# Reading a Minibinder's Interface with a Bacterial Glyoxalase

The surface our binder covers on this bacterial glyoxalase includes one side of a helix, a loop and a stretch of strand, with hydrophobic side chains lying among charged ones.

Target sequence: MVRFEHANLVVTDLKATLDFIQTAFPKWIVRGQGEMKWKGKPRRWLHVGDDTTYITLNDNGEGENRELAGHKPGLAHLGFEVDDVDGIIERLQNKGFEIDILGGDHPFRKTVYFVDPEGFQFEFIQYYSNDPAERNLYDTP

Starting minibinder, 92 residues: GELERLYELLQEYGDRVDNAKDAEEAREIAEEFAEEVYDALEDEGHKERFAEIVESFFEAAEDIEDRADFLDEAFDFFVESTLVVYKVFQQQ

Computed backbone of the complex, before any changes:
Amino acid sequence: MVRFEHANLVVTDLKATLDFIQTAFPKWIVRGQGEMKWKGKPRRWLHVGDDTTYITLNDNGEGENRELAGHKPGLAHLGFEVDDVDGIIERLQNKGFEIDILGGDHPFRKTVYFVDPEGFQFEFIQYYSNDPAERNLYDTP
Amino acid sequence: GELERLYELLQEYGDRVDNAKDAEEAREIAEEFAEEVYDALEDEGHKERFAEIVESFFEAAEDIEDRADFLDEAFDFFVESTLVVYKVFQQQ
């Protein structure tokens, strides 16, 4: 069995990204934390998630995140299948975050993109079908 | 239930601490949070662990008068509090 288990993000401000994630996912919490030395520099890490999936956050990042509108290789976004995209939108907007991109027309899903304070793009996807043919519909004649 | 109450407390008090006007107000909010979470926890072991976290936090923050410095310490407190809530989650 193979499944996506976690992503690891390096940030300059743990609280800002943690607040964003927990606003989107109110039932995600810090499952673990610790400190380590990595390449001669201290790193505090957090695992934020539920019992099966999580994001790792590491502090002491330096510089700026990849420019999303640019062409440099790197992480573009993380996508999450969710039960209630509209609830996520409402919670994030109530905290002052704005929709980055509203997904295009797809008959069996709704998608939205937000950017967290660190510049990471998050995509939230709600599907309205359990049929793989409908979920994976690519309507490009 | 216990877990739903704990999630509500983490979210409400996190917001209130972040919006506190100064360290004195943030401290009062953190004290309320500590009492509410202690009361909401059902397992005696979890209560005991949380009480240790509370004691450690208020000792560390005792002389902090600057709002930003207090909120930095409070962040650590909230993170440690969620580790106790995660133990409650694992028992569900």

The binder engages through helices 1 and 4. From helix 4, Phe75 rests against target Leu14, Lys15 and Leu18, while Val79, Leu83, Val85 and Tyr86 line the target strand from Ile29 to Gln33. From helix 1, Tyr7 and Gln11 meet the target around its Pro26–Lys27 loop.

Every structure here is predicted, and every binding outcome is computed from those structures rather than measured. Each candidate mutates the best binder so far, the incumbent.

## 1. Positions 76 and 80

Would you keep or drop a candidate with Asp76 to Asn and Glu80 to Lys?

Prediction: Either way; modelled binding hardly shifts, so the starting design stays.

The salt bridge from position 76 to target Arg44 becomes a hydrogen bond. Lys80 gives up a faint contact with target Gln33, which binder Leu83 also leaves. Neither acidic side chain appears essential.

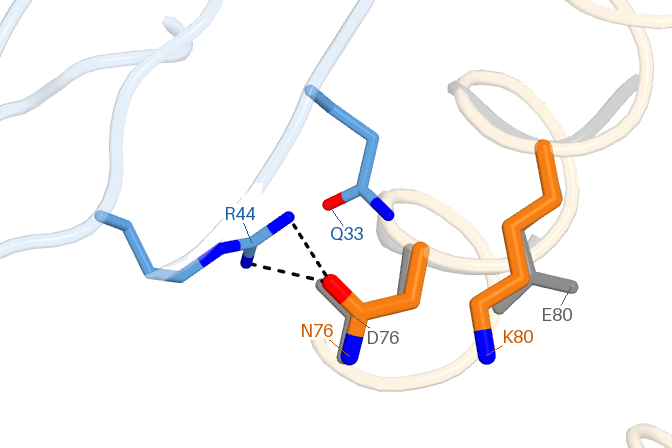
Asp76 to Asn and Glu80 to Lys near target Gln33 and Arg44, with old side chains gray, new ones orange and target residues blue. Dashes in these pictures mark polar contacts in a single prediction; only those that persist from model to model count as bonds in the text.

## 2. Positions 85 and 89

Which direction does binding move with Val85 to Leu and Phe89 to Arg?

Prediction: Nowhere; computed binding stays about flat, and neither mutation is kept.

Leu85 touches target Ile29 as valine did. Arg89 forms a salt bridge with target Asp51, leans on Ile29 and hydrogen-bonds to the Lys27 backbone. However, binder Gln11 loses its hydrogen bond to target Pro26, perhaps offsetting those gains.

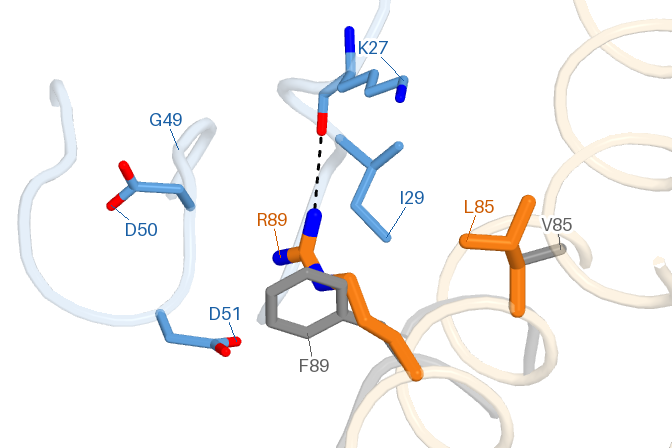
Val85 to Leu and Phe89 to Arg near target Lys27, Ile29 and Asp51.

## 3. Positions 75 and 76

How would you rate Phe75 to Val with Asp76 to Pro?

Prediction: Very harmful to modelled binding, most likely.

The candidate cannot be placed reliably on the target, so its contacts are unknown. Valine probably cannot span the target helix as Phe75 does. Proline removes the charge that pairs with target Arg44 and, lacking a backbone amide hydrogen, may distort binder helix 4.

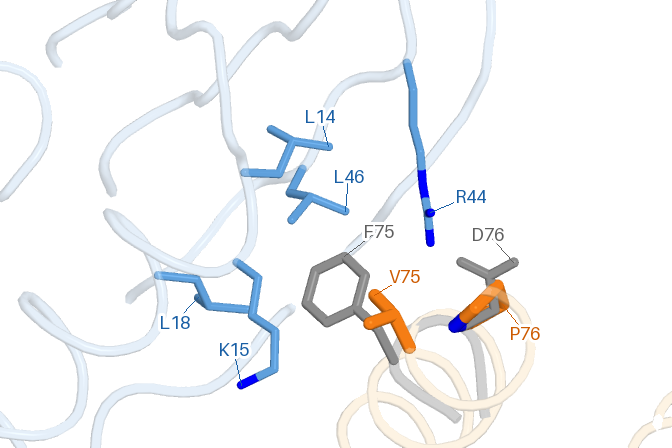
Phe75 to Val and Asp76 to Pro, overlaid on the incumbent's pose, near target Leu14, Lys15, Leu18 and Arg44.

## 4. Positions 18 and 75

What's the verdict on Asp18 to Pro and Phe75 to Met?

Prediction: Strongly unfavorable, with much weaker binding expected.

Again, no trustworthy bound arrangement emerges. Proline cannot reproduce the salt bridge from binder Asp18 to target Lys15 and may disturb helix 1, while methionine replaces a rigid ring with a flexible chain. Either could be responsible.

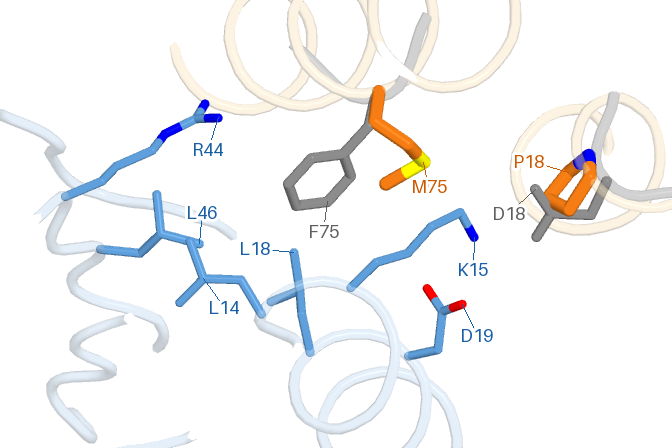
Asp18 to Pro and Phe75 to Met, overlaid on the incumbent's pose, near target Leu14, Lys15, Leu18 and Asp19.

## 5. Positions 11 and 89

Does a candidate with Gln11 to His and Phe89 to Lys bind less or more avidly than the incumbent?

Prediction: More avidly, as modelled. It becomes the incumbent.

His11 preserves the packing and backbone hydrogen bond at target Pro26 and also reaches target Gln22. Lys89 offers target Asp51 a salt bridge where phenylalanine offered only a nonpolar ring. Both look like better matches, but arriving together, they cannot be credited separately.

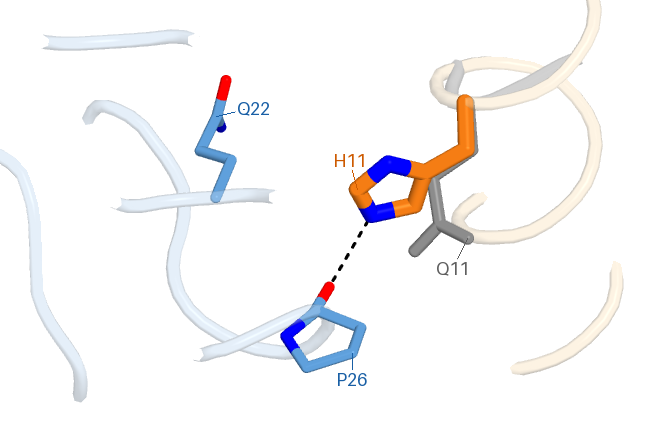
Gln11 to His beside target Gln22 and Pro26.

## 6. Positions 18 and 83

Is affinity gained or lost with Asp18 to Gln and Leu83 to Val?

Prediction: The candidate loses computed affinity.

Gln18 gives up the salt bridge to target Lys15. Leu83 lies along the target strand from Val30 to Gln33, whereas the shorter valine reaches only Val30. Binder Asp72 now pairs with target Lys15, and binder Tyr86 hydrogen-bonds to target Asp51, apparently without making up the difference.

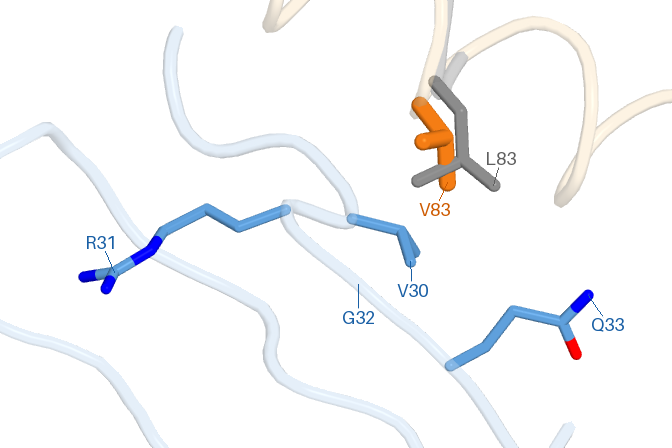
Leu83 to Val beside target Val30, Arg31, Gly32 and Gln33.

## 7. Positions 7 and 83

Would you keep or drop Tyr7 to Phe with Leu83 to Phe?

Prediction: Drop it; modelled binding suffers badly.

In the incumbent, Tyr7 lies against target Lys27 and Ile29, and Leu83 sits close to the target strand. The candidate's placement is too uncertain to compare. A ring at 83 might crowd the strand, or the hydroxyl at 7 might matter.

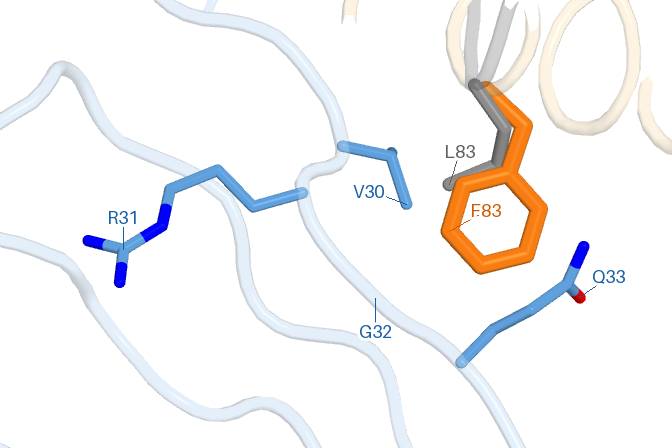
Leu83 to Phe with the target strand from Val30 to Gln33.

## 8. Positions 82 and 86

Which way does binding move with Thr82 to Gln and Tyr86 to Phe?

Prediction: Sharply upward, as computed. Both mutations join His11 and Lys89 in the new incumbent.

Thr82 only grazes target Ile29 and Val30. The longer glutamine nestles against Val30 and hydrogen-bonds to its backbone and to target Gln22. Phe86 retains tyrosine's contacts with target Ile29 and Arg31. An amide linking the target's helix and strand is the likelier source of the gain, though no candidate isolates it.

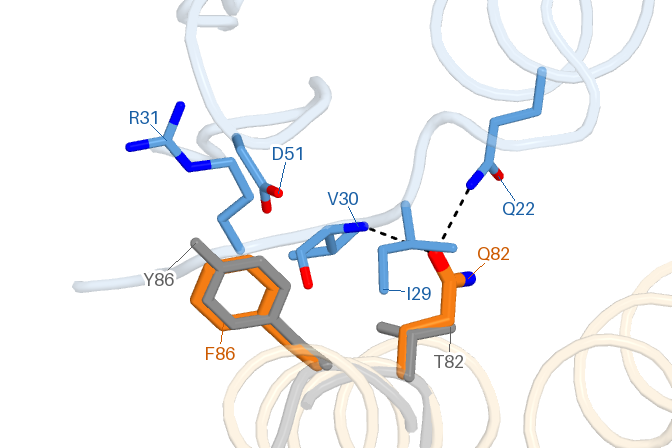
Thr82 to Gln and Tyr86 to Phe near target Gln22, Ile29, Val30 and Arg31.

## 9. Positions 41 and 49

How would you rate Leu41 to Ile with Arg49 to Asp?

Prediction: Neutral for modelled binding, most likely. The incumbent stays.

Binder position 41 is in a loop and 49 is in helix 3, and neither holds the target before or after. Elsewhere, binder Val79 gains contact with target Gln33 and Leu46, while binder Asp15 nears the like-charged target Asp19, with little apparent net effect.

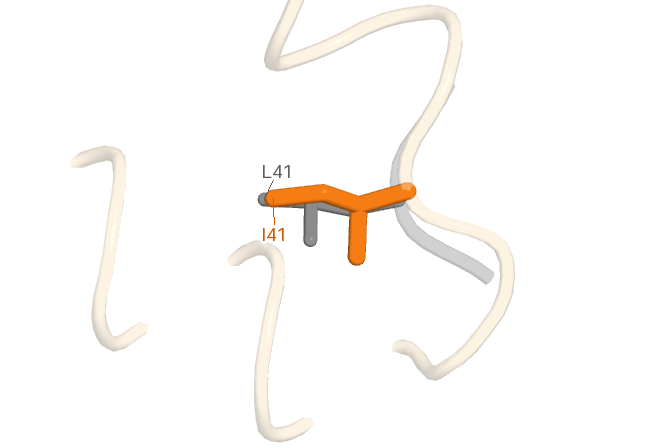
Leu41 to Ile, with no target residue close enough to draw.

## 10. Positions 49 and 62

What's the verdict on Arg49 to Asp and Glu62 to Ala?

Prediction: Indifferent, with no real change in expected binding. Neither is carried forward.

Both positions lie in binder helix 3, and neither the old nor the new side chains engage the target. That probably explains why altering their charges matters so little.

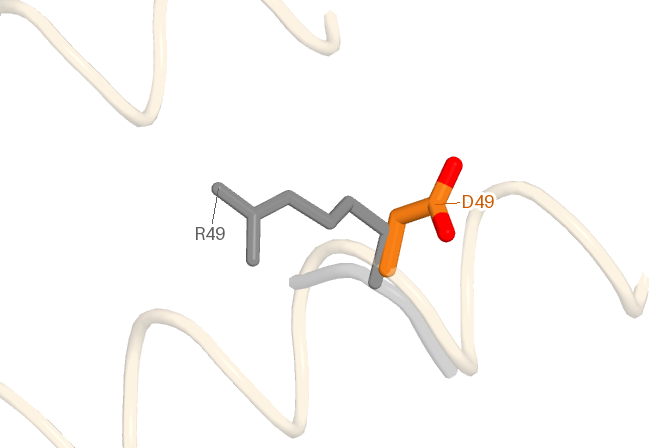
Arg49 to Asp, with no target residue within drawing range.

## 11. Positions 75 and 80

Will the binder hold on less or more avidly with Phe75 to Ile and Glu80 to Ala?

Prediction: Far less avidly, as modelled.

Ile75 still touches target Lys15 but loses Leu14 and Leu18 on the same helix. Ala80 forfeits only a marginal contact with target Gln33. Suspicion therefore falls on position 75, where being hydrophobic seems insufficient without the ring's reach.

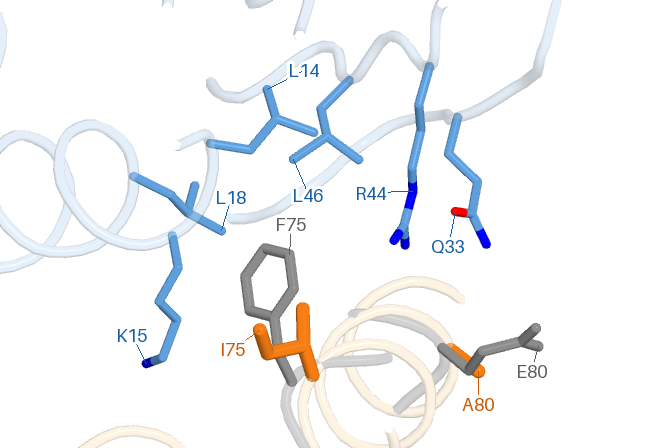
Phe75 to Ile and Glu80 to Ala near target Leu14, Lys15, Leu18 and Gln33.

## 12. Positions 76 and 80

Is affinity gained or lost with Asp76 to Glu and Glu80 to Gln?

Prediction: Neither; computed affinity is roughly conserved, and the incumbent remains.

Glu76 maintains the salt bridge to target Arg44, whose flexible side chain presumably accommodates the extra length. Gln80 skims target Gln33 as glutamate did, and packing against Gln33 passes from binder Leu83 to Val79.

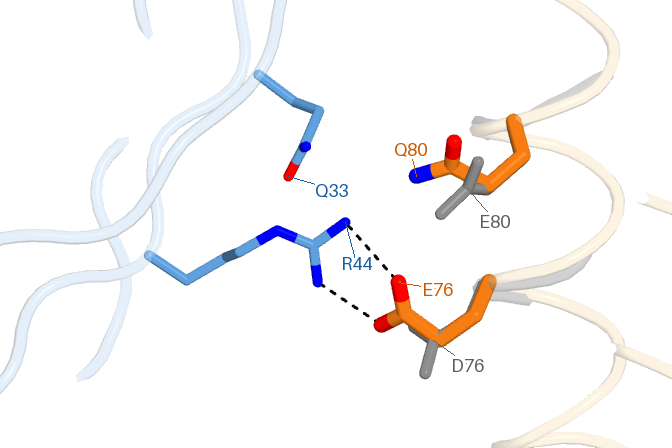
Asp76 to Glu and Glu80 to Gln near target Gln33 and Arg44.

## 13. Positions 75 and 80

Would you keep or drop Phe75 to Leu with Glu80 to Gln?

Prediction: Drop it; modelled binding suffers.

Leu75 retains target Lys15 but misses target Leu14 and Leu18, and extra packing by binder Val79 and Lys89 does not rescue it. Since Gln80 is tolerated in candidate 12, the missing ring is the probable cause.

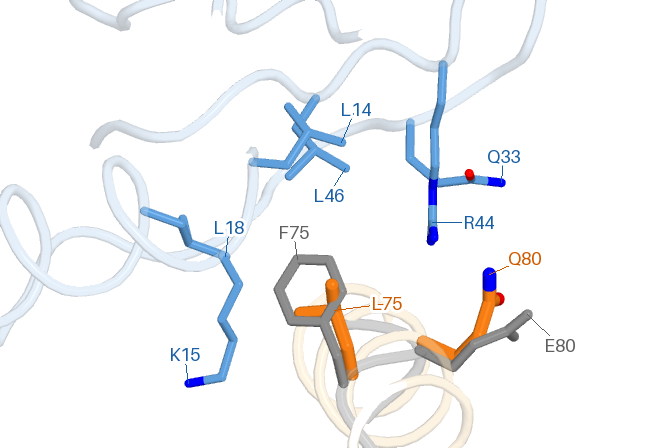
Phe75 to Leu and Glu80 to Gln near target Leu14, Lys15, Leu18 and Gln33.

## 14. Positions 18 and 75

Which direction does binding move with Asp18 to Glu and Phe75 to Tyr?

Prediction: Steeply downward, as computed.

The contacts do not readily explain this. Glu18 keeps the salt bridge to target Lys15, and Tyr75 covers the same target residues as phenylalanine. Burying a hydroxyl beside leucines could be costly, and binder Asp15 moves near the like-charged target Asp19, but both explanations are conjecture.

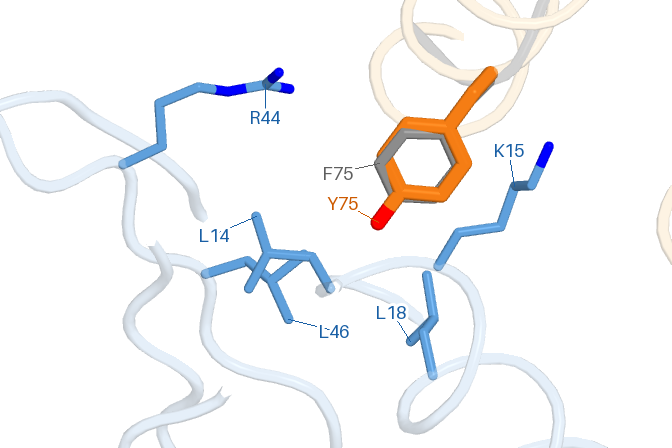
Phe75 to Tyr beside target Leu14, Lys15 and Leu18.

## 15. Positions 75 and 89

How would you rate Phe75 to Glu with Lys89 to Asn?

Prediction: Most likely very harmful to modelled binding.

Glu75 stays against target Lys15 but loses the neighboring leucines, which are poor partners for a carboxylate. Asn89, shorter than lysine and uncharged, loses the salt bridge and scarcely reaches target Asp51. Both losses may contribute.

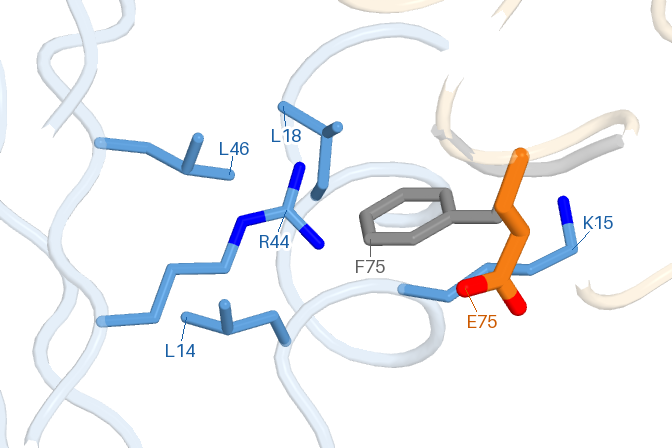
Phe75 to Glu beside target Leu14, Lys15 and Leu18.

## 16. Positions 7 and 10

What's the verdict on Tyr7 to Asp and Leu10 to Trp?

Prediction: Strongly unfavorable, with far weaker binding expected.

Asp7 abandons tyrosine's packing against target Lys27 and Ile29 and merely brushes Pro26. Leu10 has only a glancing contact with target Ile29, and tryptophan finds no lasting one. Uncovering Ile29 may be the cost, though the bulky tryptophan could also disturb the binder's fold.

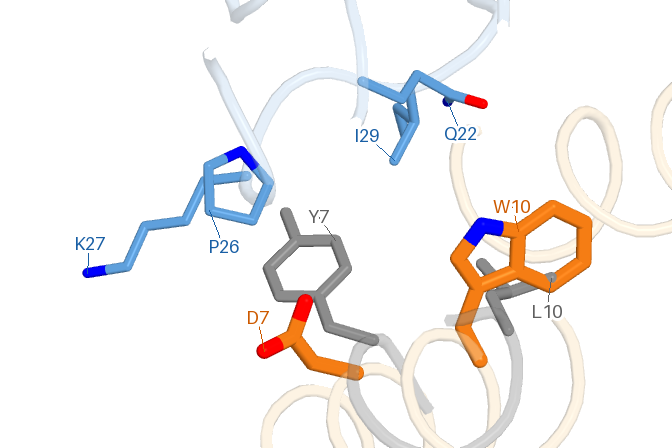
Tyr7 to Asp and Leu10 to Trp near target Pro26, Lys27 and Ile29.

## 17. Positions 76 and 83

Does a candidate with Asp76 to Asn and Leu83 to His bind less or more avidly than the incumbent?

Prediction: Less avidly, as modelled.

Asn76 trades the salt bridge with target Arg44 for a hydrogen bond, an exchange tolerated in candidate 1. His83 hydrogen-bonds to the backbone of target Arg31 but loses leucine's packing on target Val30, Gly32 and Gln33. That packing is probably worth more than the new bond.

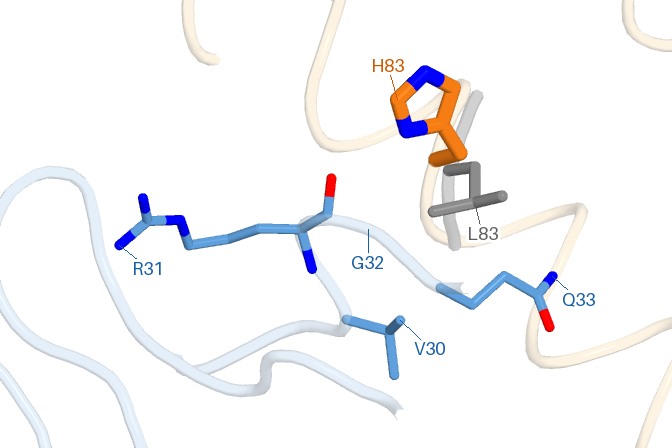
Leu83 to His beside target Val30, Arg31, Gly32 and Gln33.

## What does this target want from a binder?

The best design overall is candidate 8, predicted to bind far better than the start. It carries Gln11 to His, Thr82 to Gln, Tyr86 to Phe and Phe89 to Lys.

Final sequence: GELERLYELLHEYGDRVDNAKDAEEAREIAEEFAEEVYDALEDEGHKERFAEIVESFFEAAEDIEDRADFLDEAFDFFVESQLVVFKVKQQQ

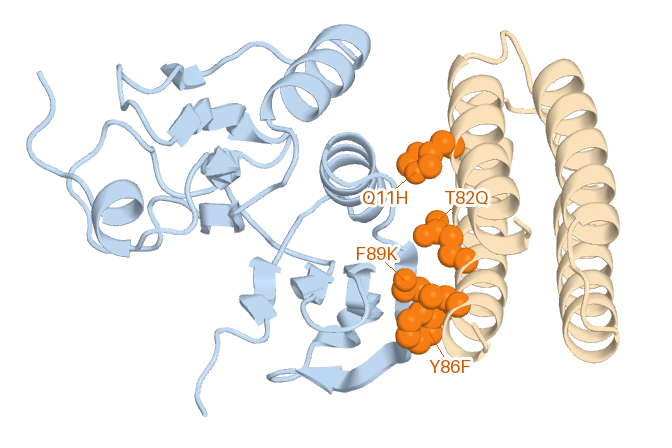
The final complex, with the target pale blue, the binder pale orange and side chains that differ from the start as orange spheres.

Because the mutations come in pairs, preferences at single positions are inferences. The predictions favor phenylalanine at binder position 75, against target Leu14, Lys15 and Leu18; every candidate replacing it fares worse. They also favor nonpolar coverage of the target strand, with leucine at 83 and aromatic rings at 7 and 86 against target Ile29. Binder Val79 and Val85 complete this surface.

Among polar contacts, the predictions favor glutamine at 82 to link target Gln22 and the Val30 backbone, histidine at 11 against target Gln22 and Pro26, and lysine at 89 facing target Asp51. The best design also retains salt bridges from binder Asp15, Asp18 and Asp76 to target Lys95, Lys15 and Arg44, respectively, although Asn or Glu serves about as well at 76.

Binder positions 41, 49, 62 and 80 seem to offer little to gain. The predictions argue against prolines in the contacting helices, against smaller or more polar residues at 75, against losing the tyrosine at 7, and against shorter or ring-bearing side chains at 83.